# Side-chain swaps in a minibinder against a DUF2087 protein

The target is a DUF2087 domain-containing protein from Chromobacteriaceae.

Target sequence: MSRTVYPFYSSDISSLARSLKRQWMAEAEAPGHLQILNMLARSAGFQNFQHLRAEHDRPAPAEPQTVSNDVRRLLRHFDDEGRLLRWPKKFSEQRACLWALWSGLPRGEAWDEPAVNAAIRALEAFGDHVLIRRELVEGDWIGRTGDCRRYWLIEREAPEEMAELMERVRLRRAG

Starting binder sequence: SYFPLQAMADLLEERGRPLMERYGRRREESARRGGESPAALERRYERELDRVIAEVEAELERRQ

Here is the predicted structure of the unmutated complex.
């Protein structure tokens, strides 16, 4: 039977392993399947698997049934406030999320590194603003000087196929 | 890294459950009858669990 796939992100494998060991070695009995799911969820920063599932399965704000299935799928990566919840596995989804993030960055100003970090942190909730900043620089959504002392938005025309996603995420931010 | 949660749980259960069942039995027997110290037993099974976790991670990396 097909089941909902819940992605699991870990930026630090050693930290994941330590958390799993601590939880497993603390139990007197071998953990069952649900307990293992709970341990993994806790290692990722959730209270348990039910909490992780509830966050993943939380309904998007009421979206019209006419929103394309691709956009609906992509919107699951964003919370009710339009913040990115996770880094998707597929490259095409990563690029779409970067367009949505780029659309939320302040226009008409340059940033030092703390300021660009703060701007990115306002748009994501999964806790890896360094990954996002790197992707934005490498893909030419933002520029930076060689010494990393100045960052700025690169003005671009988004592809037409990104317009619906960008608008839906923008509406969540305004909410 | 980025892994399917259920696949990781399935592999951890498959490869780690027999190990942890043995650990539980030995921990209980040691408490009743003596033998290997609790610290030594824990350290030995922690090393085995490290190997299981590493194997699971390597397998999931291959599936990507």
């Amino acid at each position: 039977m097909s089941r909902t796939v819940y992605p699991f992100y870990s930026s630090d494998i050693s930290s994941l392993a330590r958390s799993l060991k601590r939880q497993w070695m603390a139990e007197a009995e071998a953990p069952g399947h649900l307990q293992i799911l709970n341990m993994l969820a806790r290692s990722a920063g959730f209270q348990n698997f039910q909490h992780l599932r509830a966050e993943h399965d939380r309904p998007a704000p009421a979206e019209p049934q006419t929103v394309s299935n691709d956009v609906r799928r992509l919107l699951r990566h964003f919370d009710d406030e339009g913040r990115l919840l996770r880094w998707p596995k597929k490259f095409s989804e990563q690029r779409a999320c970067l367009w949505a993030l780029w659309s939320g960055l302040p226009r008409g100003e340059a940033w030092d590194e703390p300021a660009v970090n703060a701007a990115i942190r306002a748009l994501e909730a999964f806790g890896d603003h360094v990954l996002i900043r790197r992707e934005l620089v490498e893909g030419d959504w933002i520029g930076r000087t060689g010494d990393c002392r100045r960052y700025w938005l690169i003005e671009r025309e988004a592809p037409e196929e990104m317009a619906e996603l960008m608008e839906r995420v923008r509406l969540r931010r305004a909410g | 890294s980025y892994f399917p949660l259920q696949a990781m749980a399935d592999l951890l259960e498959e490869r780690g459950r027999p190990l942890m069942e043995r650990y539980g039995r030995r921990r209980e027997e040691s408490a009743r009858r003596g033998g290997e110290s609790p610290a030594a037993l824990e350290r030995r099974y922690e090393r085995e669990l490290d190997r299981v976790i590493a194997e699971v991670e390597a397998e999931l990396e291959r599936r990507q």

All structures and binding changes here are computed by a structure prediction model, not measured.

1. The starting binder is our first template, the best design so far, on which swaps are made. Y2I replaces a tyrosine in its short strand that lies against target Pro7 and Tyr9. The binder is predicted to attach about as firmly as before. Isoleucine keeps both contacts, so the aromatic ring seems dispensable. The template is unchanged.

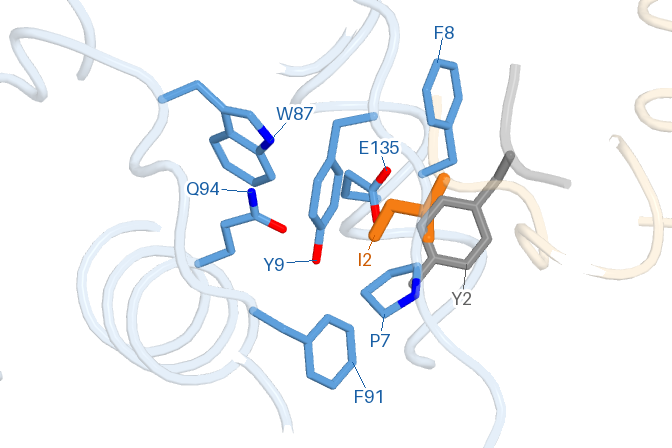
Y2I near target Pro7, Phe8 and Tyr9, with the old side chain gray, the new one orange and target residues blue. Each close-up shows one of several predicted models, with close polar atoms joined by dashes; the text follows the consensus of the predictions, so the two can differ.

2. R27Y+L49I changes both binder helices. Arg27, in the first, has no lasting partner, while Leu49, in the second, rests on target Lys21, Trp24 and Met25. The pair makes no real difference to predicted complex formation and is set aside. Binder Tyr27 also finds no steady partner, and Ile49 keeps leucine's neighbours, which probably explains the tie.

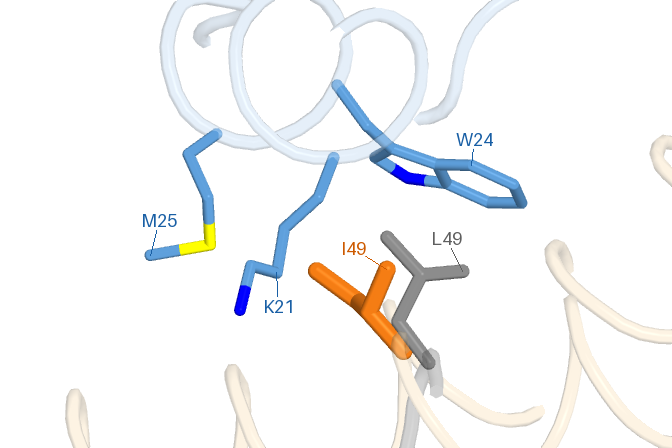
L49I beside target Lys21, Trp24 and Met25.

3. Q6N shortens a first-helix glutamine that hydrogen-bonds to the target backbone at Thr4 and Tyr6. In the model this design looks neither better nor worse than the template, which stays. Asparagine gives up those bonds and touches target Arg3, so either the bonds are worth little or the new contact compensates.

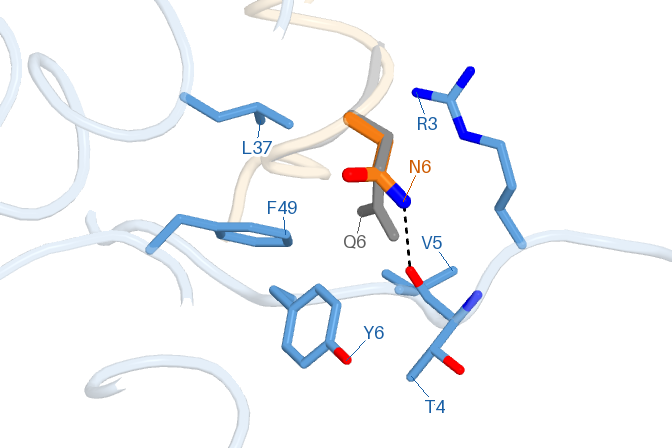
Q6N with target Arg3, Thr4 and Tyr6.

4. L5I sits at the start of the first helix. The leucine makes a backbone hydrogen bond with target Tyr6 and nestles among Tyr6, Phe8, Leu37, Leu40, Phe49 and Leu52. The swap produces a gain in predicted binding, and this design becomes the template. Isoleucine keeps the bond and most neighbours, exchanging target Leu52 for Ala41. A beta-branched side chain, which forks next to the backbone, may fit this hydrophobic pocket better.

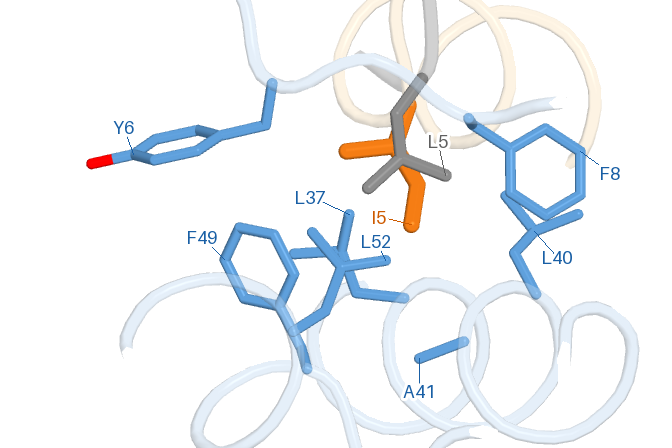
L5I among target Tyr6, Phe8, Leu37, Leu40, Ala41, Phe49 and Leu52.

5. M20T alters a first-helix methionine lying across target Trp24, Met25 and Ala30. The modelled grip tightens greatly, and the swap joins the template. Threonine still touches Ala30 and now hydrogen-bonds to Trp24. Elsewhere, binder Asp10 bonds to target His33, while binder Arg17 and Tyr45 reach target Ala30 and Met25, respectively. A small polar partner for the tryptophan's ring NH may let both helices settle more snugly.

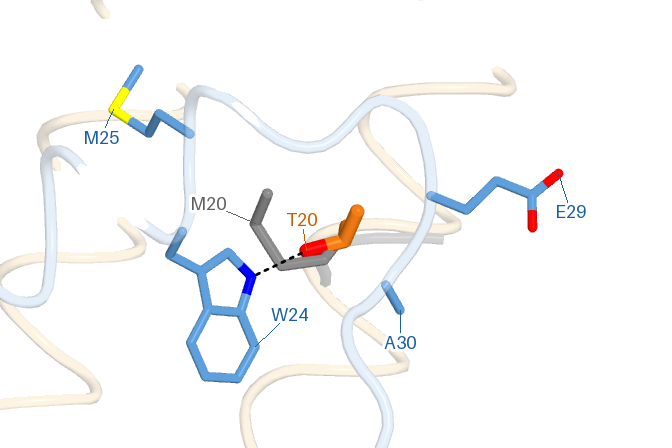
M20T with target Trp24, Met25, Glu29 and Ala30.

6. E46L replaces a second-helix glutamate that touches target Met25 and forms a salt bridge with target Lys21. The predicted complex appears less stable, so the template keeps glutamate. Leucine holds only Met25, and some packing elsewhere is lost. The likeliest cost is the charge pair, which a hydrocarbon side chain cannot supply.

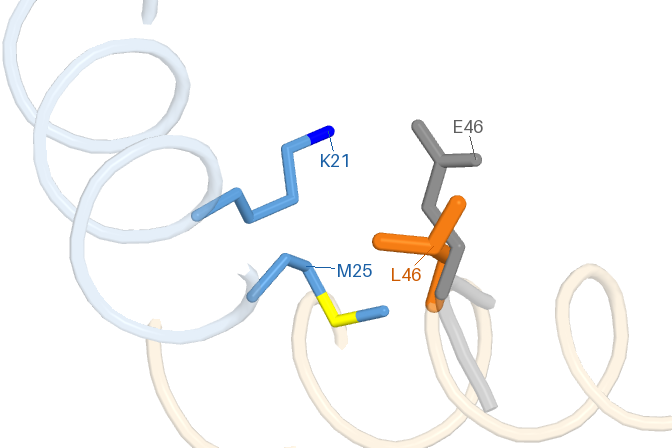
E46L beside target Lys21 and Met25.

7. I5V trims the isoleucine in the pocket around target Phe8 and Leu40. The binder is expected to attach about as firmly, and Ile5 stays in the template. Valine no longer reaches target Leu37 or Ala41. That suggests isoleucine's advantage over leucine comes from the branching it shares with valine more than from touching Ala41.

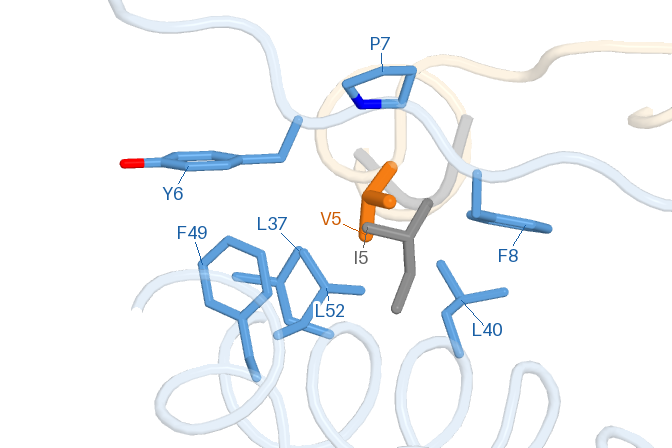
I5V among target Tyr6, Phe8, Leu37, Leu40 and Phe49.

8. G16T adds a side chain where a first-helix glycine only grazes target Trp24. Computed complex formation is essentially unaffected, and the swap is not kept. Threonine leans on the tryptophan, but binder Leu12 loses its hold on that residue, so one contact may simply replace another.

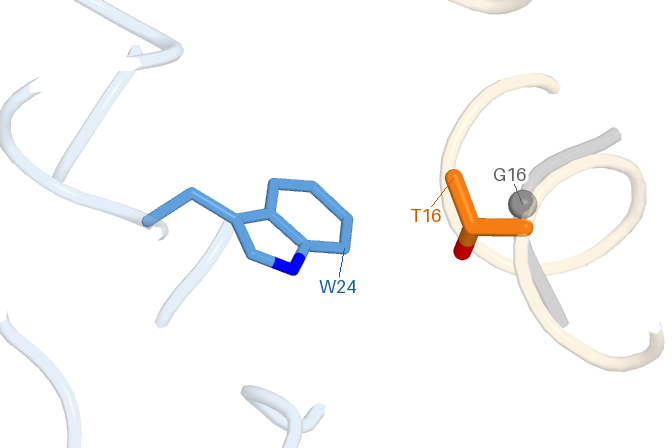
G16T next to target Trp24.

9. S1F changes the binder's first residue, whose backbone pairs with that of target Ser10. As modelled, the design binds much like the template, which stands. The pairing survives and the ring meets target Ile13, while binder Met8 leaves target Phe8. Extra packing at a chain end may count for little.

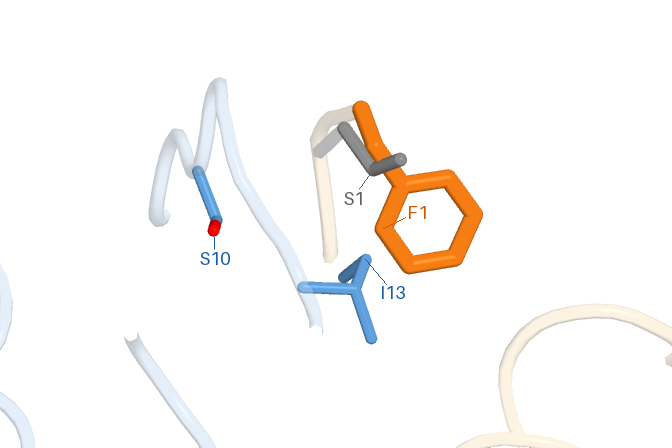
S1F with target Ser10 and Ile13.

10. A9I enlarges a first-helix alanine facing target Ile36 and Leu37. Introduced into the template, it produces a loss in predicted binding and is dropped. Isoleucine additionally reaches target His33 and Leu40, but the binder shifts, breaking the backbone bonds from its Ser1 and Ile5 to target Ser10 and Tyr6. The bulk probably levers the binder away from the target's strand.

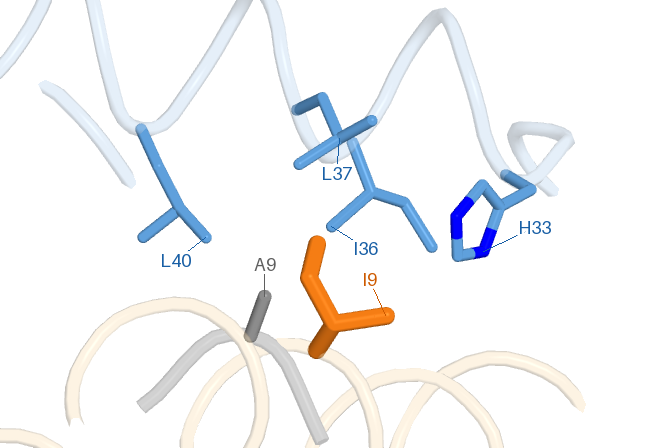
A9I against target His33, Ile36, Leu37 and Leu40.

11. D10E lengthens a first-helix aspartate that hydrogen-bonds to target His33. The predicted grip stays much as it was, and the template is unchanged. Glutamate forms a salt bridge with target Arg3 instead, apparently an even trade of polar partners.

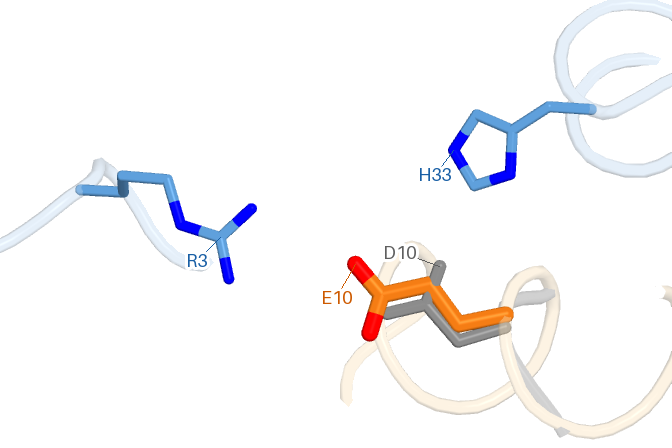
D10E with target Arg3 and His33.

12. T20V+D50N changes binder Thr20, which hydrogen-bonds to target Trp24, and second-helix Asp50, which forms a salt bridge with target Lys21. The modelled complex appears less stable than the template's, and neither swap is kept. Valine touches Trp24 and Ala30 of the target but has no hydroxyl for the bond, and neutral asparagine hardly meets Lys21. Either lost polar interaction, or both, could be responsible.

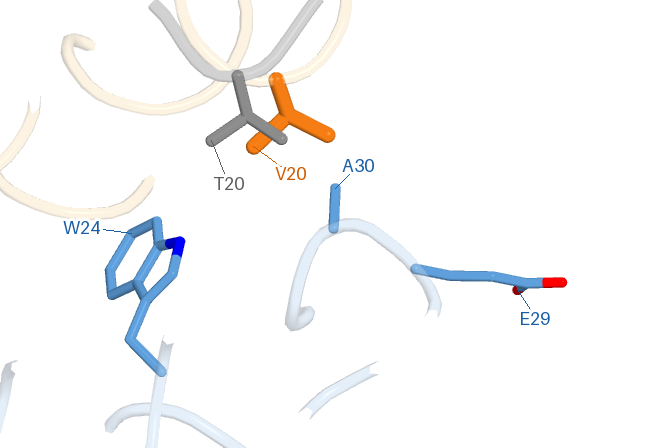
T20V with target Trp24, Glu29 and Ala30.

13. L12M+E57I involves first-helix Leu12, which contacts target Leu20, Trp24, Ile36 and Leu40, and second-helix Glu57, which skims target Ile13, Leu16 and Ala17. The binder is predicted to attach more firmly, and both swaps enter the template. Methionine keeps only Leu20 and Trp24, while isoleucine settles on Ile13. Binder Phe3 gains target Leu16, and binder Arg17 bonds to the target backbone at Ala30 and Pro31. Replacing a charge beside a hydrophobic patch plausibly helps, but the two swaps cannot be separated.

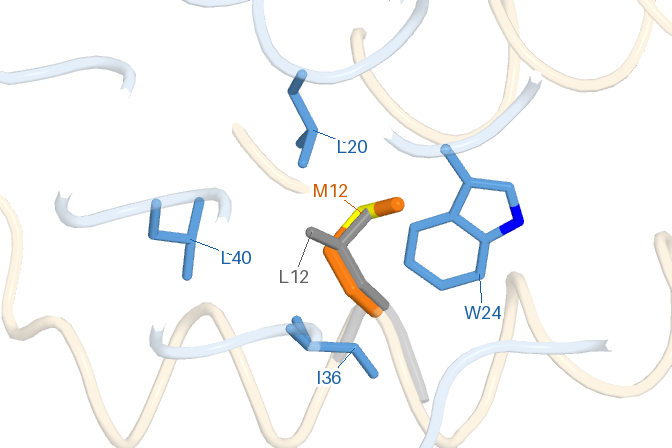
L12M among target Leu20, Trp24, Ile36 and Leu40.

14. A9M+I53W enlarges binder Ala9, facing target Ile36 and Leu37, and second-helix Ile53, lying on target Ala17, Leu20 and Lys21. The computed consequence is a loss in complex formation, so the template stands. Methionine adds target His33, and tryptophan exchanges target Ala17 for Trp24. Crowding at position 9 would agree with A9I, though the tryptophan could equally be the cause.

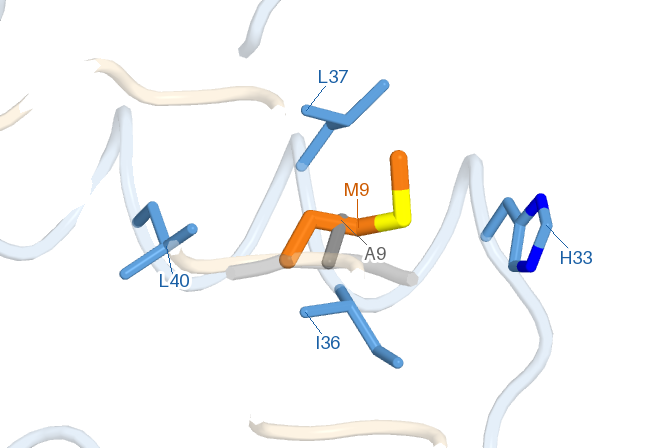
A9M against target His33, Ile36, Leu37 and Leu40.

15. R17V removes the first-helix arginine that lies along the target loop at Ala30 and Pro31 and bonds to its backbone. The design looks level with the template in predicted binding and is not adopted. Valine loses those bonds but touches target Trp24 and Ala30, so nonpolar contact may make up the difference.

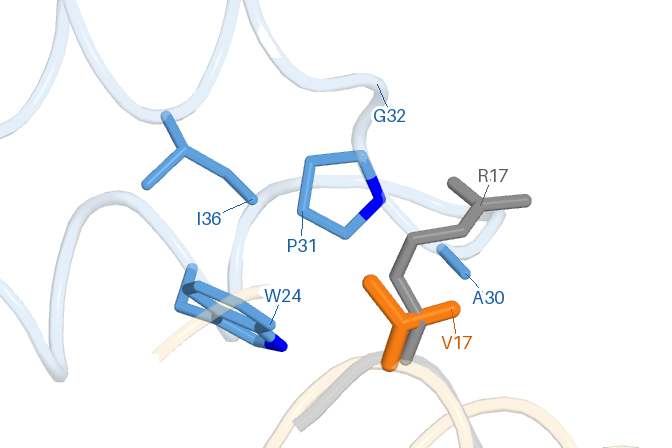
R17V near target Trp24, Ala30 and Pro31.

16. Y2R puts a charge in the binder's strand, where tyrosine now covers target Pro7, Phe8 and Tyr9. It produces no appreciable change in predicted binding, and the template keeps tyrosine. Arginine still lies against Pro7 and Tyr9, presumably through its aliphatic stem. As with Y2I, the position seems tolerant.

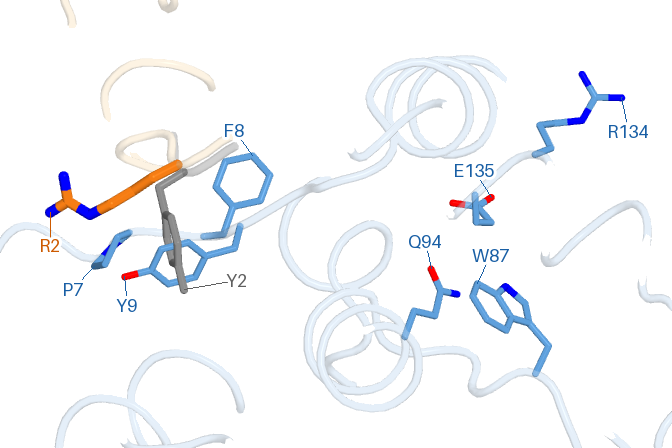
Y2R near target Pro7, Phe8 and Tyr9.

17. Y2F+I5W alters that same tyrosine and the isoleucine in the pocket around target Phe8 and Leu40. The modelled grip loosens, and the pair is dropped. Phenylalanine only brushes target Val5 and Pro7. Tryptophan adds target Ala44 and Leu52, but binder Ser1 loses its backbone bond to target Ser10. Since position 2 has tolerated larger changes, an overfilled pocket is the likelier cause, though neither swap is tested alone.

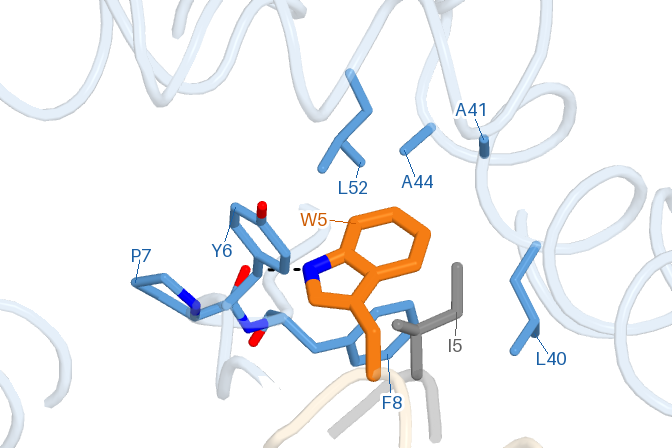
I5W among target Tyr6, Phe8, Leu40, Ala41, Ala44 and Leu52.

18. P4F+I5L replaces a strand proline in slight contact with target Val5, Tyr6 and Pro7, and returns the pocket isoleucine to leucine. The predicted complex appears less stable, so the template is retained. Phenylalanine rests on target Val5 and Pro7, while leucine again reaches target Leu52 in place of Ala41. The loss agrees with the earlier comparison of leucine and isoleucine, although removing the proline may contribute.

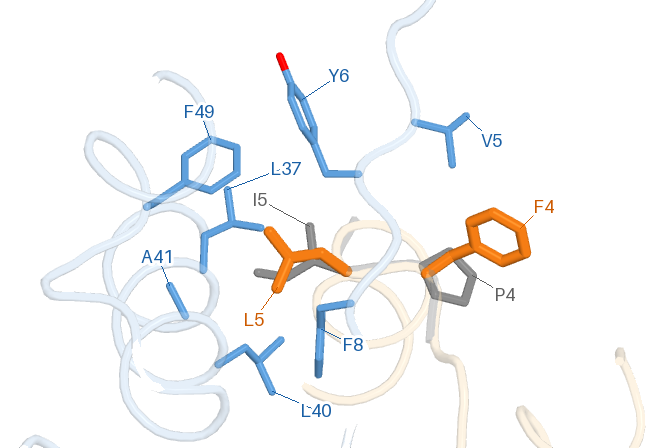
P4F+I5L with target Val5, Tyr6, Phe8, Leu37 and Leu40.

The best design overall is design 13, which carries L5I+L12M+M20T+E57I relative to the start. It is predicted to bind far better than the starting binder, with a confidently modelled interface.

Final binder sequence: SYFPIQAMADLMEERGRPLTERYGRRREESARRGGESPAALERRYERELDRVIAEVIAELERRQ

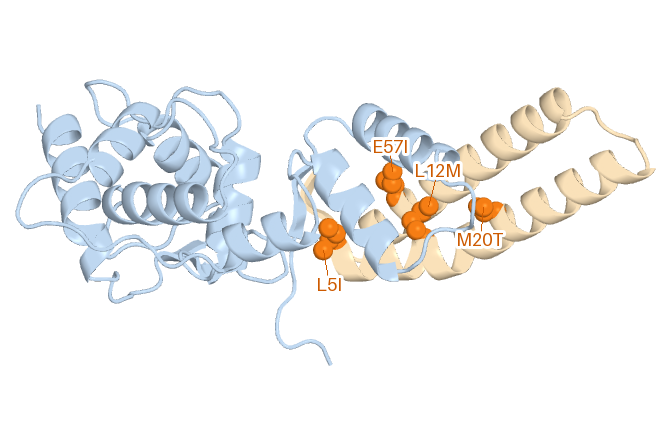
The whole final complex, with the target pale blue, the binder pale orange and side chains that differ from the start as orange spheres.

For this target, the predictions favor a binder whose residues 1, 3 and 5 pair by backbone with target Ser10, Phe8 and Tyr6. They favor a beta-branched isoleucine or valine at binder position 5, in the hydrophobic pocket, and a small alanine at 9. Threonine at binder position 20, hydrogen-bonded to target Trp24, gives the largest predicted gain. Target Lys21 appears to want acidic partners, most clearly binder Glu46 and possibly Asp50. Binder Met12 and Ile57 are favored as a pair, and with Leu49 and Ile53 they cover the target helix from Ile13 to Met25.

Binder positions 1, 2, 6, 10, 16 and 17 accept the single swaps tried without predicted benefit. The predictions argue against bulk at position 9 and against losing the charge at 46. Less certainly, because the evidence comes from paired swaps, they also disfavor tryptophan at 5 or 53 and losing the hydroxyl at 20.